Our target is the bifunctional adenosylcobalamin biosynthesis protein, with this sequence: MIHLVLGGARSGKTRYATDAAAALSTQGYECIYIATAQALDEEMRARIARHREDRAEDTLRWITVETPLLLAESLAQYARKDRVIIVDCMTLWLTNQLLAHEPPADSVTSQECEKEPEKKVEQEPMGGANSENLDASPSVDRPWPEAKAALLELLPTLEGEIYLVSNEVGCSIVPLGALNRRFVDEAGWLHQEIARVADSVVLISAGLPMRLKGA

We start from this 69-residue minibinder: QSSLSEKLELVGNIIASTFGPDALYVDENGKFKIRLDDPDDPYVMEAFYRIFQRVLRRLRAADDDHHHQ

Predicted starting complex, target first:
Amino acid sequence: MIHLVLGGARSGKTRYATDAAAALSTQGYECIYIATAQALDEEMRARIARHREDRAEDTLRWITVETPLLLAESLAQYARKDRVIIVDCMTLWLTNQLLAHEPPADSVTSQECEKEPEKKVEQEPMGGANSENLDASPSVDRPWPEAKAALLELLPTLEGEIYLVSNEVGCSIVPLGALNRRFVDEAGWLHQEIARVADSVVLISAGLPMRLKGA
Amino acid sequence: QSSLSEKLELVGNIIASTFGPDALYVDENGKFKIRLDDPDDPYVMEAFYRIFQRVLRRLRAADDDHHHQ
């Protein structure tokens, strides 16, 4: 089942998803956390672990998978009927995608990244542990429209419980500038397209779920 | 194609709209900092902050190269 979970700042959207995972865990589901951050390091992992420890009244054990760009591929690999997956978050994934298709300003990084991807496209997933510490854009064969289409085609075929957590940005004042407008437009379109294939859509406001689609 | 300045503004605006207008601030030494004051998802906040810092470092490097000409 595909669940889209939307919310703004301090809405409780992530807690909604983790509470749902906790309930499924008591039924024997394995919990997987797909992190869309690029280049996680030890300091960032320590911050995340400390914060989860401060909030961890639940005893969930997460398998964490780092997937900055290849989200459809990771979901295809990890989704199973006895698993719950939280993708955190779609907004960060979109940001990674939009910035990955821009030329890097650093000439050293761009030259080395471009030479490597041609040889390793079919062999190394860009969300693997090796890419997290290179401070370089992951190699992707897909421009953003193709990456989005691959995800949308895959989602209805997946087994297990898939929670896609994202930020609602459509009710905010849109800053001026073409890139800001593109981001808000792409985020809005992505959410609409996911909502069409999702079984459940929930907007979390003030810690309270408002169901927009499904039971 | 987007400039480094436009990318920095984008990430800063995403941080502000996602975590509140006071989430990203400038300290007394002129350095950008982020408030992790009980966010729903500190992982996502840290991730956006690191993207912001990476773009900022690249922008500063580009200014230094231009300034040496």
């Amino acid at each position: 089942m595909i669940h889209l979970v939307l919310g703004g700042a301090r809405s409780g959207k992530t807690r909604y998803a983790t509470d749902a995972a906790a309930a499924l865990s008591t039924q024997g589901y394995e919990c997987i956390y797909i992190a869309t951050a690029q280049a996680l390091d030890e300091e960032m992992r320590a911050r995340i672990a400390r914060h989860r420890e401060d909030r961890a009244e639940d005893t969930l054990r997460w398998i964490t998978v780092e997937t900055p760009l290849l989200l459809a591929e990771s979901l295809a690999q990890y989704a199973r009927k006895d698993r719950v997956i939280i993708v955190d978050c779609m907004t960060l994934w979109l940001t990674n995608q939009l910035l990955a298709h821009e030329p890097p300003a650093d000439s050293v990084t761009s030259q080395e990244c471009e030479k490597e991807p041609e040889k390793k496209v079919e062999q190394e997933p860009m969300g693997g542990a090796n890419s997290e510490n290179l401070d370089a854009s992951p190699s992707v064969d897909r421009p953003w429209p193709e990456a989005k289409a691959a995800l949308l085609e895959l989602l209805p075929t997946l087994e297990g419980e898939i929670y896609l957590v994202s930020n609602e940005v459509g009710c905010s004042i849109v800053p001026l500038g073409a890139l800001n407008r593109r981001f808000v437009d792409e985020a809005g379109w992505l959410h609409q397209e996911i909502a069409r294939v999702a079984d459940s859509v929930v907007l979390i406001s003030a810690g309270l779920p408002m169901r927009l689609k499904g039971a | 194609q987007s400039s480094l300045s436009e990318k920095l503004e984008l990430v800063g605006n995403i941080i502000a709209s996602t975590f509140g207008p006071d989430a990203l601030y400038v300290d007394e030494n002129g350095k950008f900092k982020i408030r992790l004051d009980d966010p729903d998802d500190p992982y996502v906040m840290e991730a956006f902050y690191r993207i912001f810092q990476r773009v900022l470092r690249r922008l500063r490097a580009a200014d230094d190269d231009h300034h040496h000409q």

The binder meets the site with two helices. On the first, Leu10 and Ile14 lie against a patch formed by the target's Thr95, Leu179, Asn180 and Phe183. The second begins beside the target's Arg10, Gly12 and Thr14, sets Ala47 and Phe48 against target Leu92, and makes salt bridges with the target's Asp41, Glu43 and Arg47.

Every structure and every effect on binding here comes from computation, with nothing measured. Each variant is compared with the best design so far, which we call the parent sequence.

We begin with histidine in place of the binder's Asp41, and the variant scores below the parent sequence. The aspartate, early in the second helix, hydrogen-bonds to target Thr14 but sits near the like charge of target Asp88. Histidine removes that repulsion and hydrogen-bonds to the target's Lys13, Thr14 and Asp88. That sounds attractive, so the contacts leave this result unexplained.

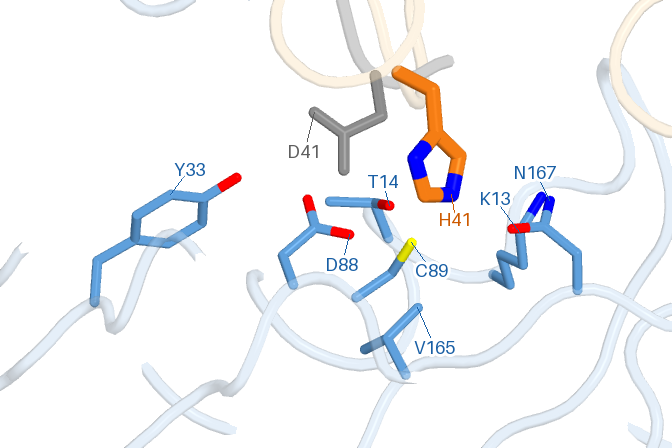
Histidine in place of binder Asp41, with the old side chain gray, the new one orange, and target residues including Lys13, Thr14 and Asp88 blue. Throughout, dashed lines are the polar contacts of just the one model drawn; a bond that most other predictions lack is treated as absent in the text.

With aspartate in place of both Ser2 and Glu46, predicted affinity decreases. Position 2, in the opening loop, loses its backbone hydrogen bond to target Glu102, and the binder shifts. Glu46 lies against target Met44 and pairs with target Arg47, while aspartate hardly reaches either. It may be a carbon too short, though either change could be responsible.

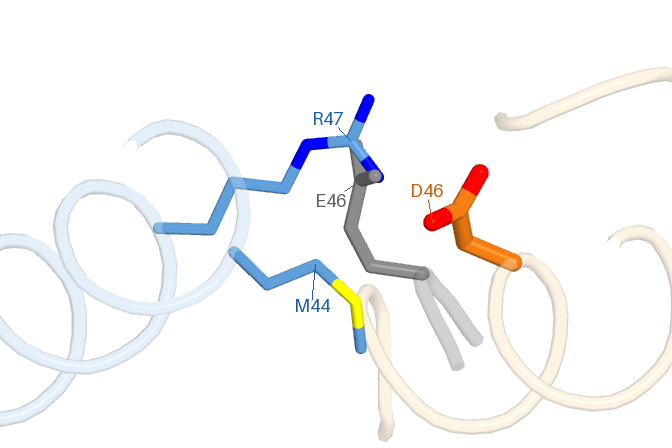
Aspartate in place of Glu46, beside target Met44 and Arg47.

Histidine in place of Leu10 is computed to be strongly unfavorable. The leucine nestles against the target's Leu179, Asn180 and Phe183. The variant cannot be placed reliably, so we have no new contacts to read, but a polar ring plausibly suits this largely greasy patch poorly.

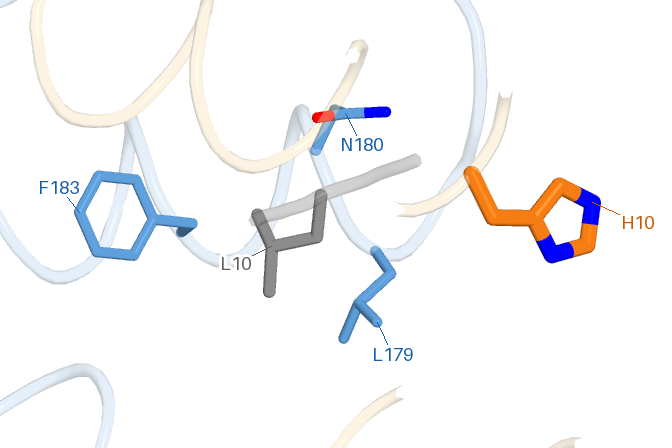
Histidine in place of Leu10, overlaid on the parent's pose, with target Leu179, Asn180 and Phe183.

Next door, alanine in place of Val11 gives a variant predicted to bind more weakly. Valine only grazes target Leu99, and alanine makes no lasting contact. Yet the binder shifts, and its Leu10 loses its packing against target Asn180 and Phe183. A marginal residue may thus help to seat its neighbor.

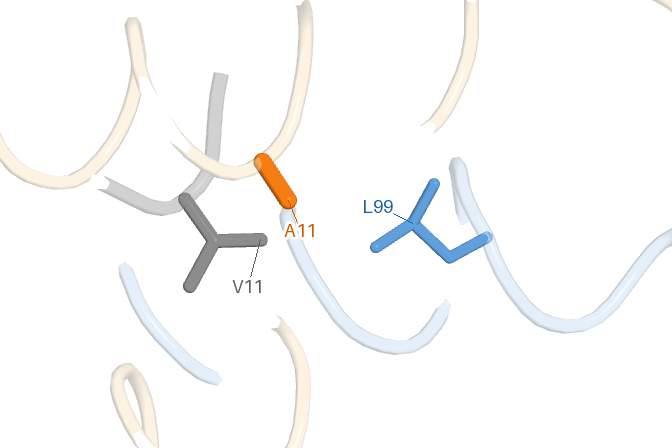
Alanine in place of Val11, near target Leu99.

Threonine in place of Leu10 scores below the parent sequence. The binder moves, and leucine's packing gives way to light contact with target Leu179 and Asn180. Threonine and histidine differ in shape but are both more polar than leucine, which suggests that this spot prefers a sizable hydrophobic side chain.

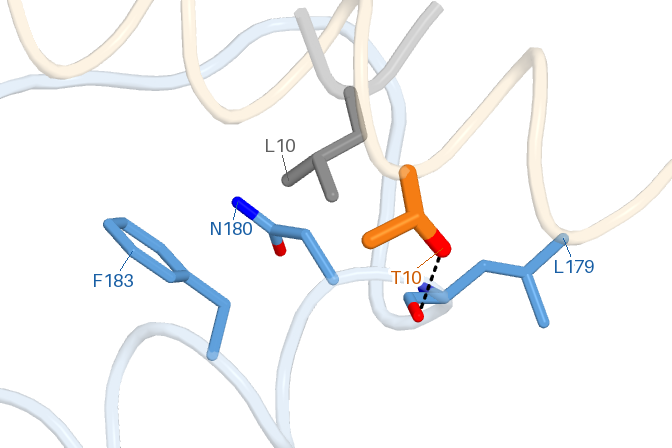
Threonine in place of Leu10, with target Leu179, Asn180 and Phe183.

Now take valine in place of Asp40 and tryptophan in place of Ile51: predicted affinity decreases sharply. In the parent sequence, Asp40 hydrogen-bonds to the backbone of target Gly12 and forms a salt bridge with target Arg55, while Ile51 brushes the target's Leu92, Asn96 and Leu99. The variant has no trustworthy placement. Valine cannot make those side-chain bonds, and tryptophan may be too bulky, but we cannot separate the effects.

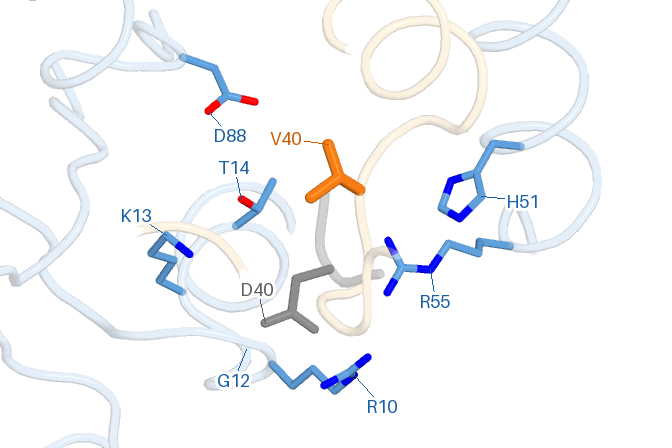
Valine in place of Asp40, overlaid on the parent's pose, near target Arg10, Gly12 and Arg55.

With isoleucine in place of Tyr43, predicted affinity increases. The tyrosine, on the second helix, lies against the target's Tyr33, Ala35, Ala37, Leu40, Met44 and Ile48. Isoleucine rests on target Ile48 and His51, and the binder shifts. Perhaps the smaller side chain lets the helix settle more comfortably, even though it reaches less of the target. We carry this change forward into the parent sequence.

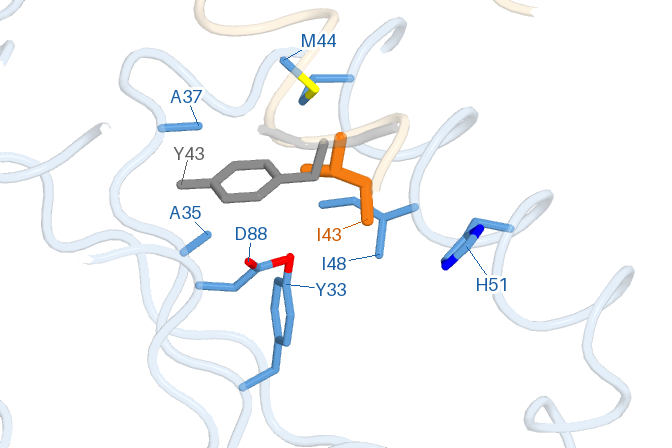
Isoleucine in place of Tyr43, among target Tyr33, Met44, Ile48 and His51.

Aspartate in place of Glu9, together with valine in place of Phe19, leaves predicted affinity about the same. Either acid at position 9 only skims target Asn180. Position 19 gives up a backbone hydrogen bond to target Arg10 and keeps a light touch there. Neither original side chain seems essential, and the parent sequence stays.

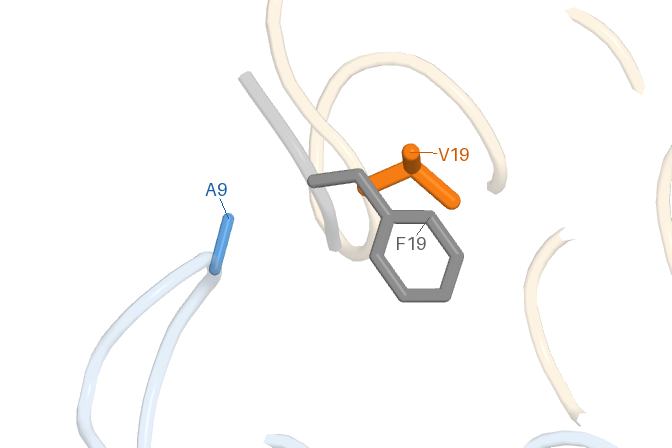
Valine in place of Phe19, beside target Ala9.

Tyrosine in place of Asp40 and asparagine in place of Ala61 are together computed to be unfavorable. In the current parent sequence, Asp40 forms a salt bridge with target Lys13, whereas tyrosine merely brushes target Thr14 and Arg55. Position 61 goes from no lasting contact to a faint one with target Glu114. The lost charge pair looks the likelier cause, though it is not tested alone.

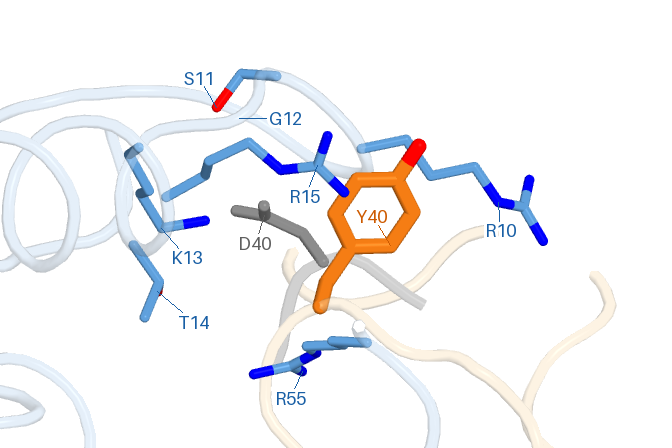
Tyrosine in place of Asp40, near target Lys13, Thr14 and Arg55.

A variant with valine in place of Ile51 and glutamine in place of Arg54 is predicted to bind much more weakly. Ile51 lightly touches the target's Leu92, Thr95, Asn96 and Leu99, of which valine reaches only Leu99. Glutamine loses arginine's slight contact with target Gln38, and binder Ala47 comes away from target Leu92. Looser hydrophobic packing may contribute, but such modest contacts only partly explain so large a drop.

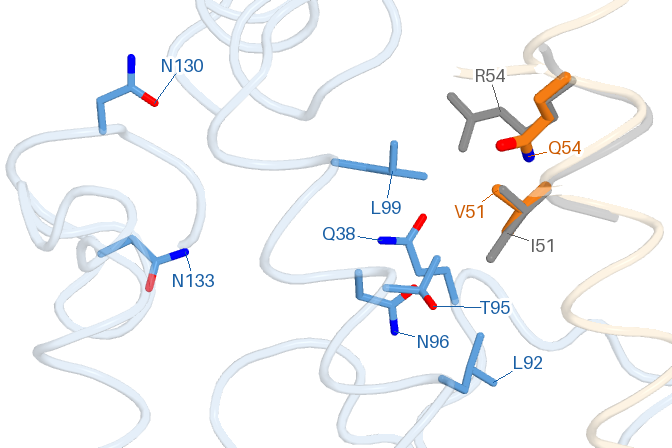
Valine in place of Ile51 and glutamine in place of Arg54, with target Gln38, Leu92 and Leu99.

Threonine in place of Ser3 scores level with the parent sequence. Neither residue holds a contact with the target from this spot in the opening loop, so the added methyl group probably has little to act on. We keep the serine.

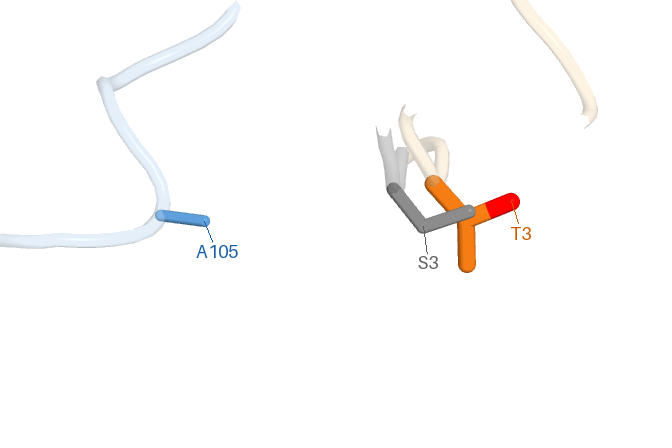
Threonine in place of Ser3, with target Ala105.

With serine in place of Thr18 and glutamate in place of Pro42, the variant is predicted to bind more tightly. Serine keeps the packing against target Asn167 and adds a backbone-to-backbone hydrogen bond with target Ala9. Glutamate stays against target His51 and adds a salt bridge to target Arg47. Nearby, binder Asp40 gains a hydrogen bond to the backbone of target Arg15, while binder Asp41 loses its bond to target Thr14 but escapes the like charge of target Asp88. Better charge matching may help, though the credit belongs to the pair. Both changes join the parent sequence.

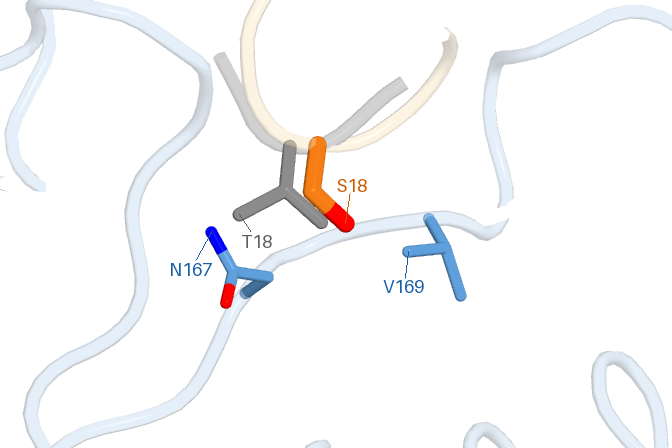
Serine in place of Thr18, beside target Asn167 and Val169.

Tyrosine in place of Glu46, combined with valine in place of Phe48, scores far below this parent sequence. Tyrosine hydrogen-bonds to target Glu43 and still lies against target Met44, but forfeits the salt bridge to target Arg47. Valine scarcely reaches target Leu92, where phenylalanine covers both Leu92 and Thr95. Binder Ala47 also leaves Leu92, and binder Arg50 loses its pairing with Glu43. Lost packing and lost charge pairs could both matter.

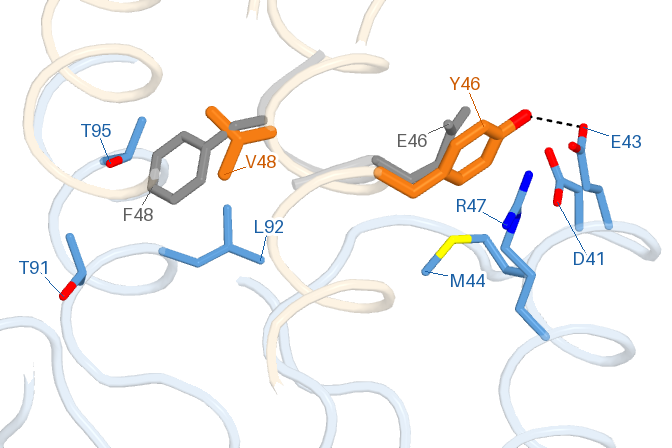
Tyrosine in place of Glu46 and valine in place of Phe48, with target Glu43, Arg47, Leu92 and Thr95.

Aspartate in place of Glu9 and alanine in place of Ser17 are together computed to be roughly neutral. Aspartate turns a glancing contact with target Asn180 into a hydrogen bond, while position 17 stays only loosely near target Ser172. An extra hydrogen bond need not pay, perhaps because it replaces bonds to water. Neither change is kept.

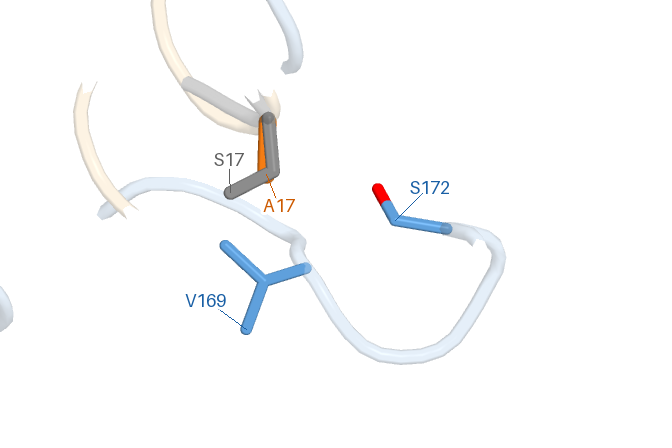
Alanine in place of Ser17, near target Val169 and Ser172.

With methionine in place of Pro39, predicted affinity decreases. The backbone hydrogen bond to target His51 survives, but binder Ile14 leaves target Thr95, and binder Arg50 loses its salt bridge to target Glu43. Proline often suits the start of a helix, and its rigidity here may help hold distant contacts in position.

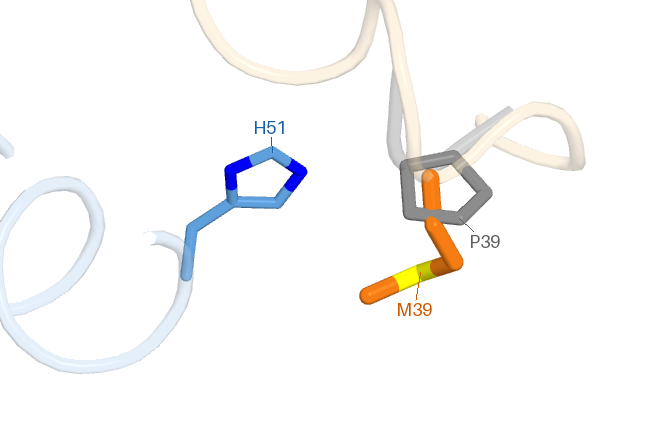
Methionine in place of Pro39, beside target His51.

Proline in place of Ser2, with tyrosine in place of Phe48, scores about the same as the parent sequence. Proline trades hydrogen bonds to target Glu102 for packing against that residue and target Leu179. Tyrosine keeps the ring against target Leu92 and Thr95, adding hydrogen bonds to Thr95 and the target backbone at Thr91 and Leu92, while binder Ile14 loses contact with Thr95. Either ring seems acceptable, unless the changes offset each other. The parent sequence stands.

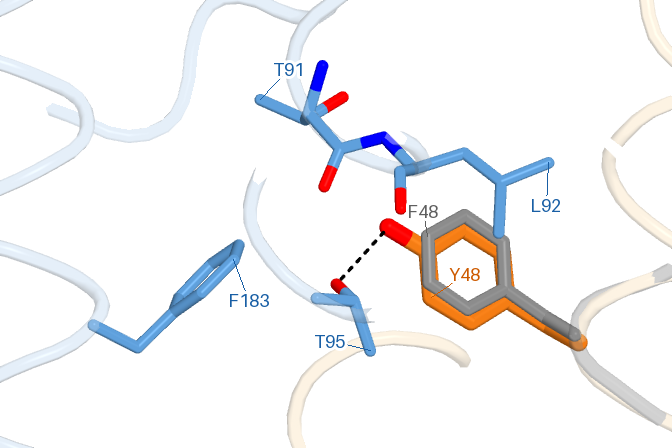
Tyrosine in place of Phe48, among target Thr91, Leu92, Thr95 and Phe183.

Alanine in place of Lys7, with valine in place of Phe19, is computed to be unfavorable. Lysine's long side chain lies along target Leu99 and Glu102, packing that alanine largely loses. Position 19 gains a backbone hydrogen bond to target Arg10, but binder Ser18 loses its bond to target Ala9, and binder Asn13 and Ile14 lose some packing. Since valine at 19 is tolerated in an earlier pair, suspicion falls on removing the lysine.

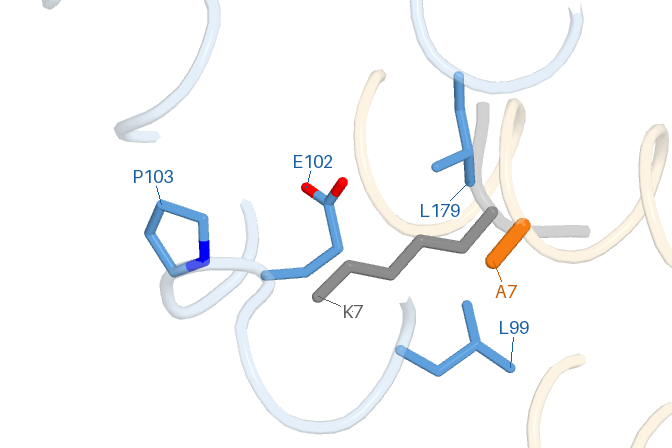
Alanine in place of Lys7, with target Leu99, Glu102 and Leu179.

The best design therefore carries isoleucine in place of Tyr43, serine in place of Thr18 and glutamate in place of Pro42. It scores far above the starting design, with a confidently predicted interface, and reads: QSSLSEKLELVGNIIASSFGPDALYVDENGKFKIRLDDPDDEIVMEAFYRIFQRVLRRLRAADDDHHHQ

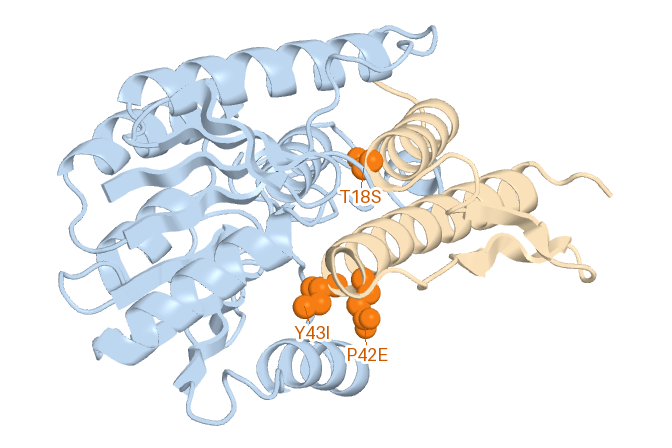
The whole final complex, with the target pale blue, the binder pale orange, and side chains that differ from the start as orange spheres.

So what does this target want from a binder? On the first helix, the predictions favor leucine at 10 against target Leu179 and Phe183, supported by valine at 11 and probably a long side chain at 7. On the second, they favor proline at 39, isoleucine over tyrosine at 43, and apparently an aromatic ring at 48 against target Leu92 and Thr95. The binder's Ile14, Val44 and Ala47 add packing, and its Arg50 pairs with target Asp41 and Glu43, though none of these is varied.

The predictions also favor acidic residues early in the second helix: aspartates at 40 and 41 facing the target around Lys13, and glutamates at 42 and 46 reaching target Arg47. Much of that evidence comes from paired changes. They disfavor polar residues at 10, giving up those acids, and trimming positions 51 and 54 together, however slight their contacts look.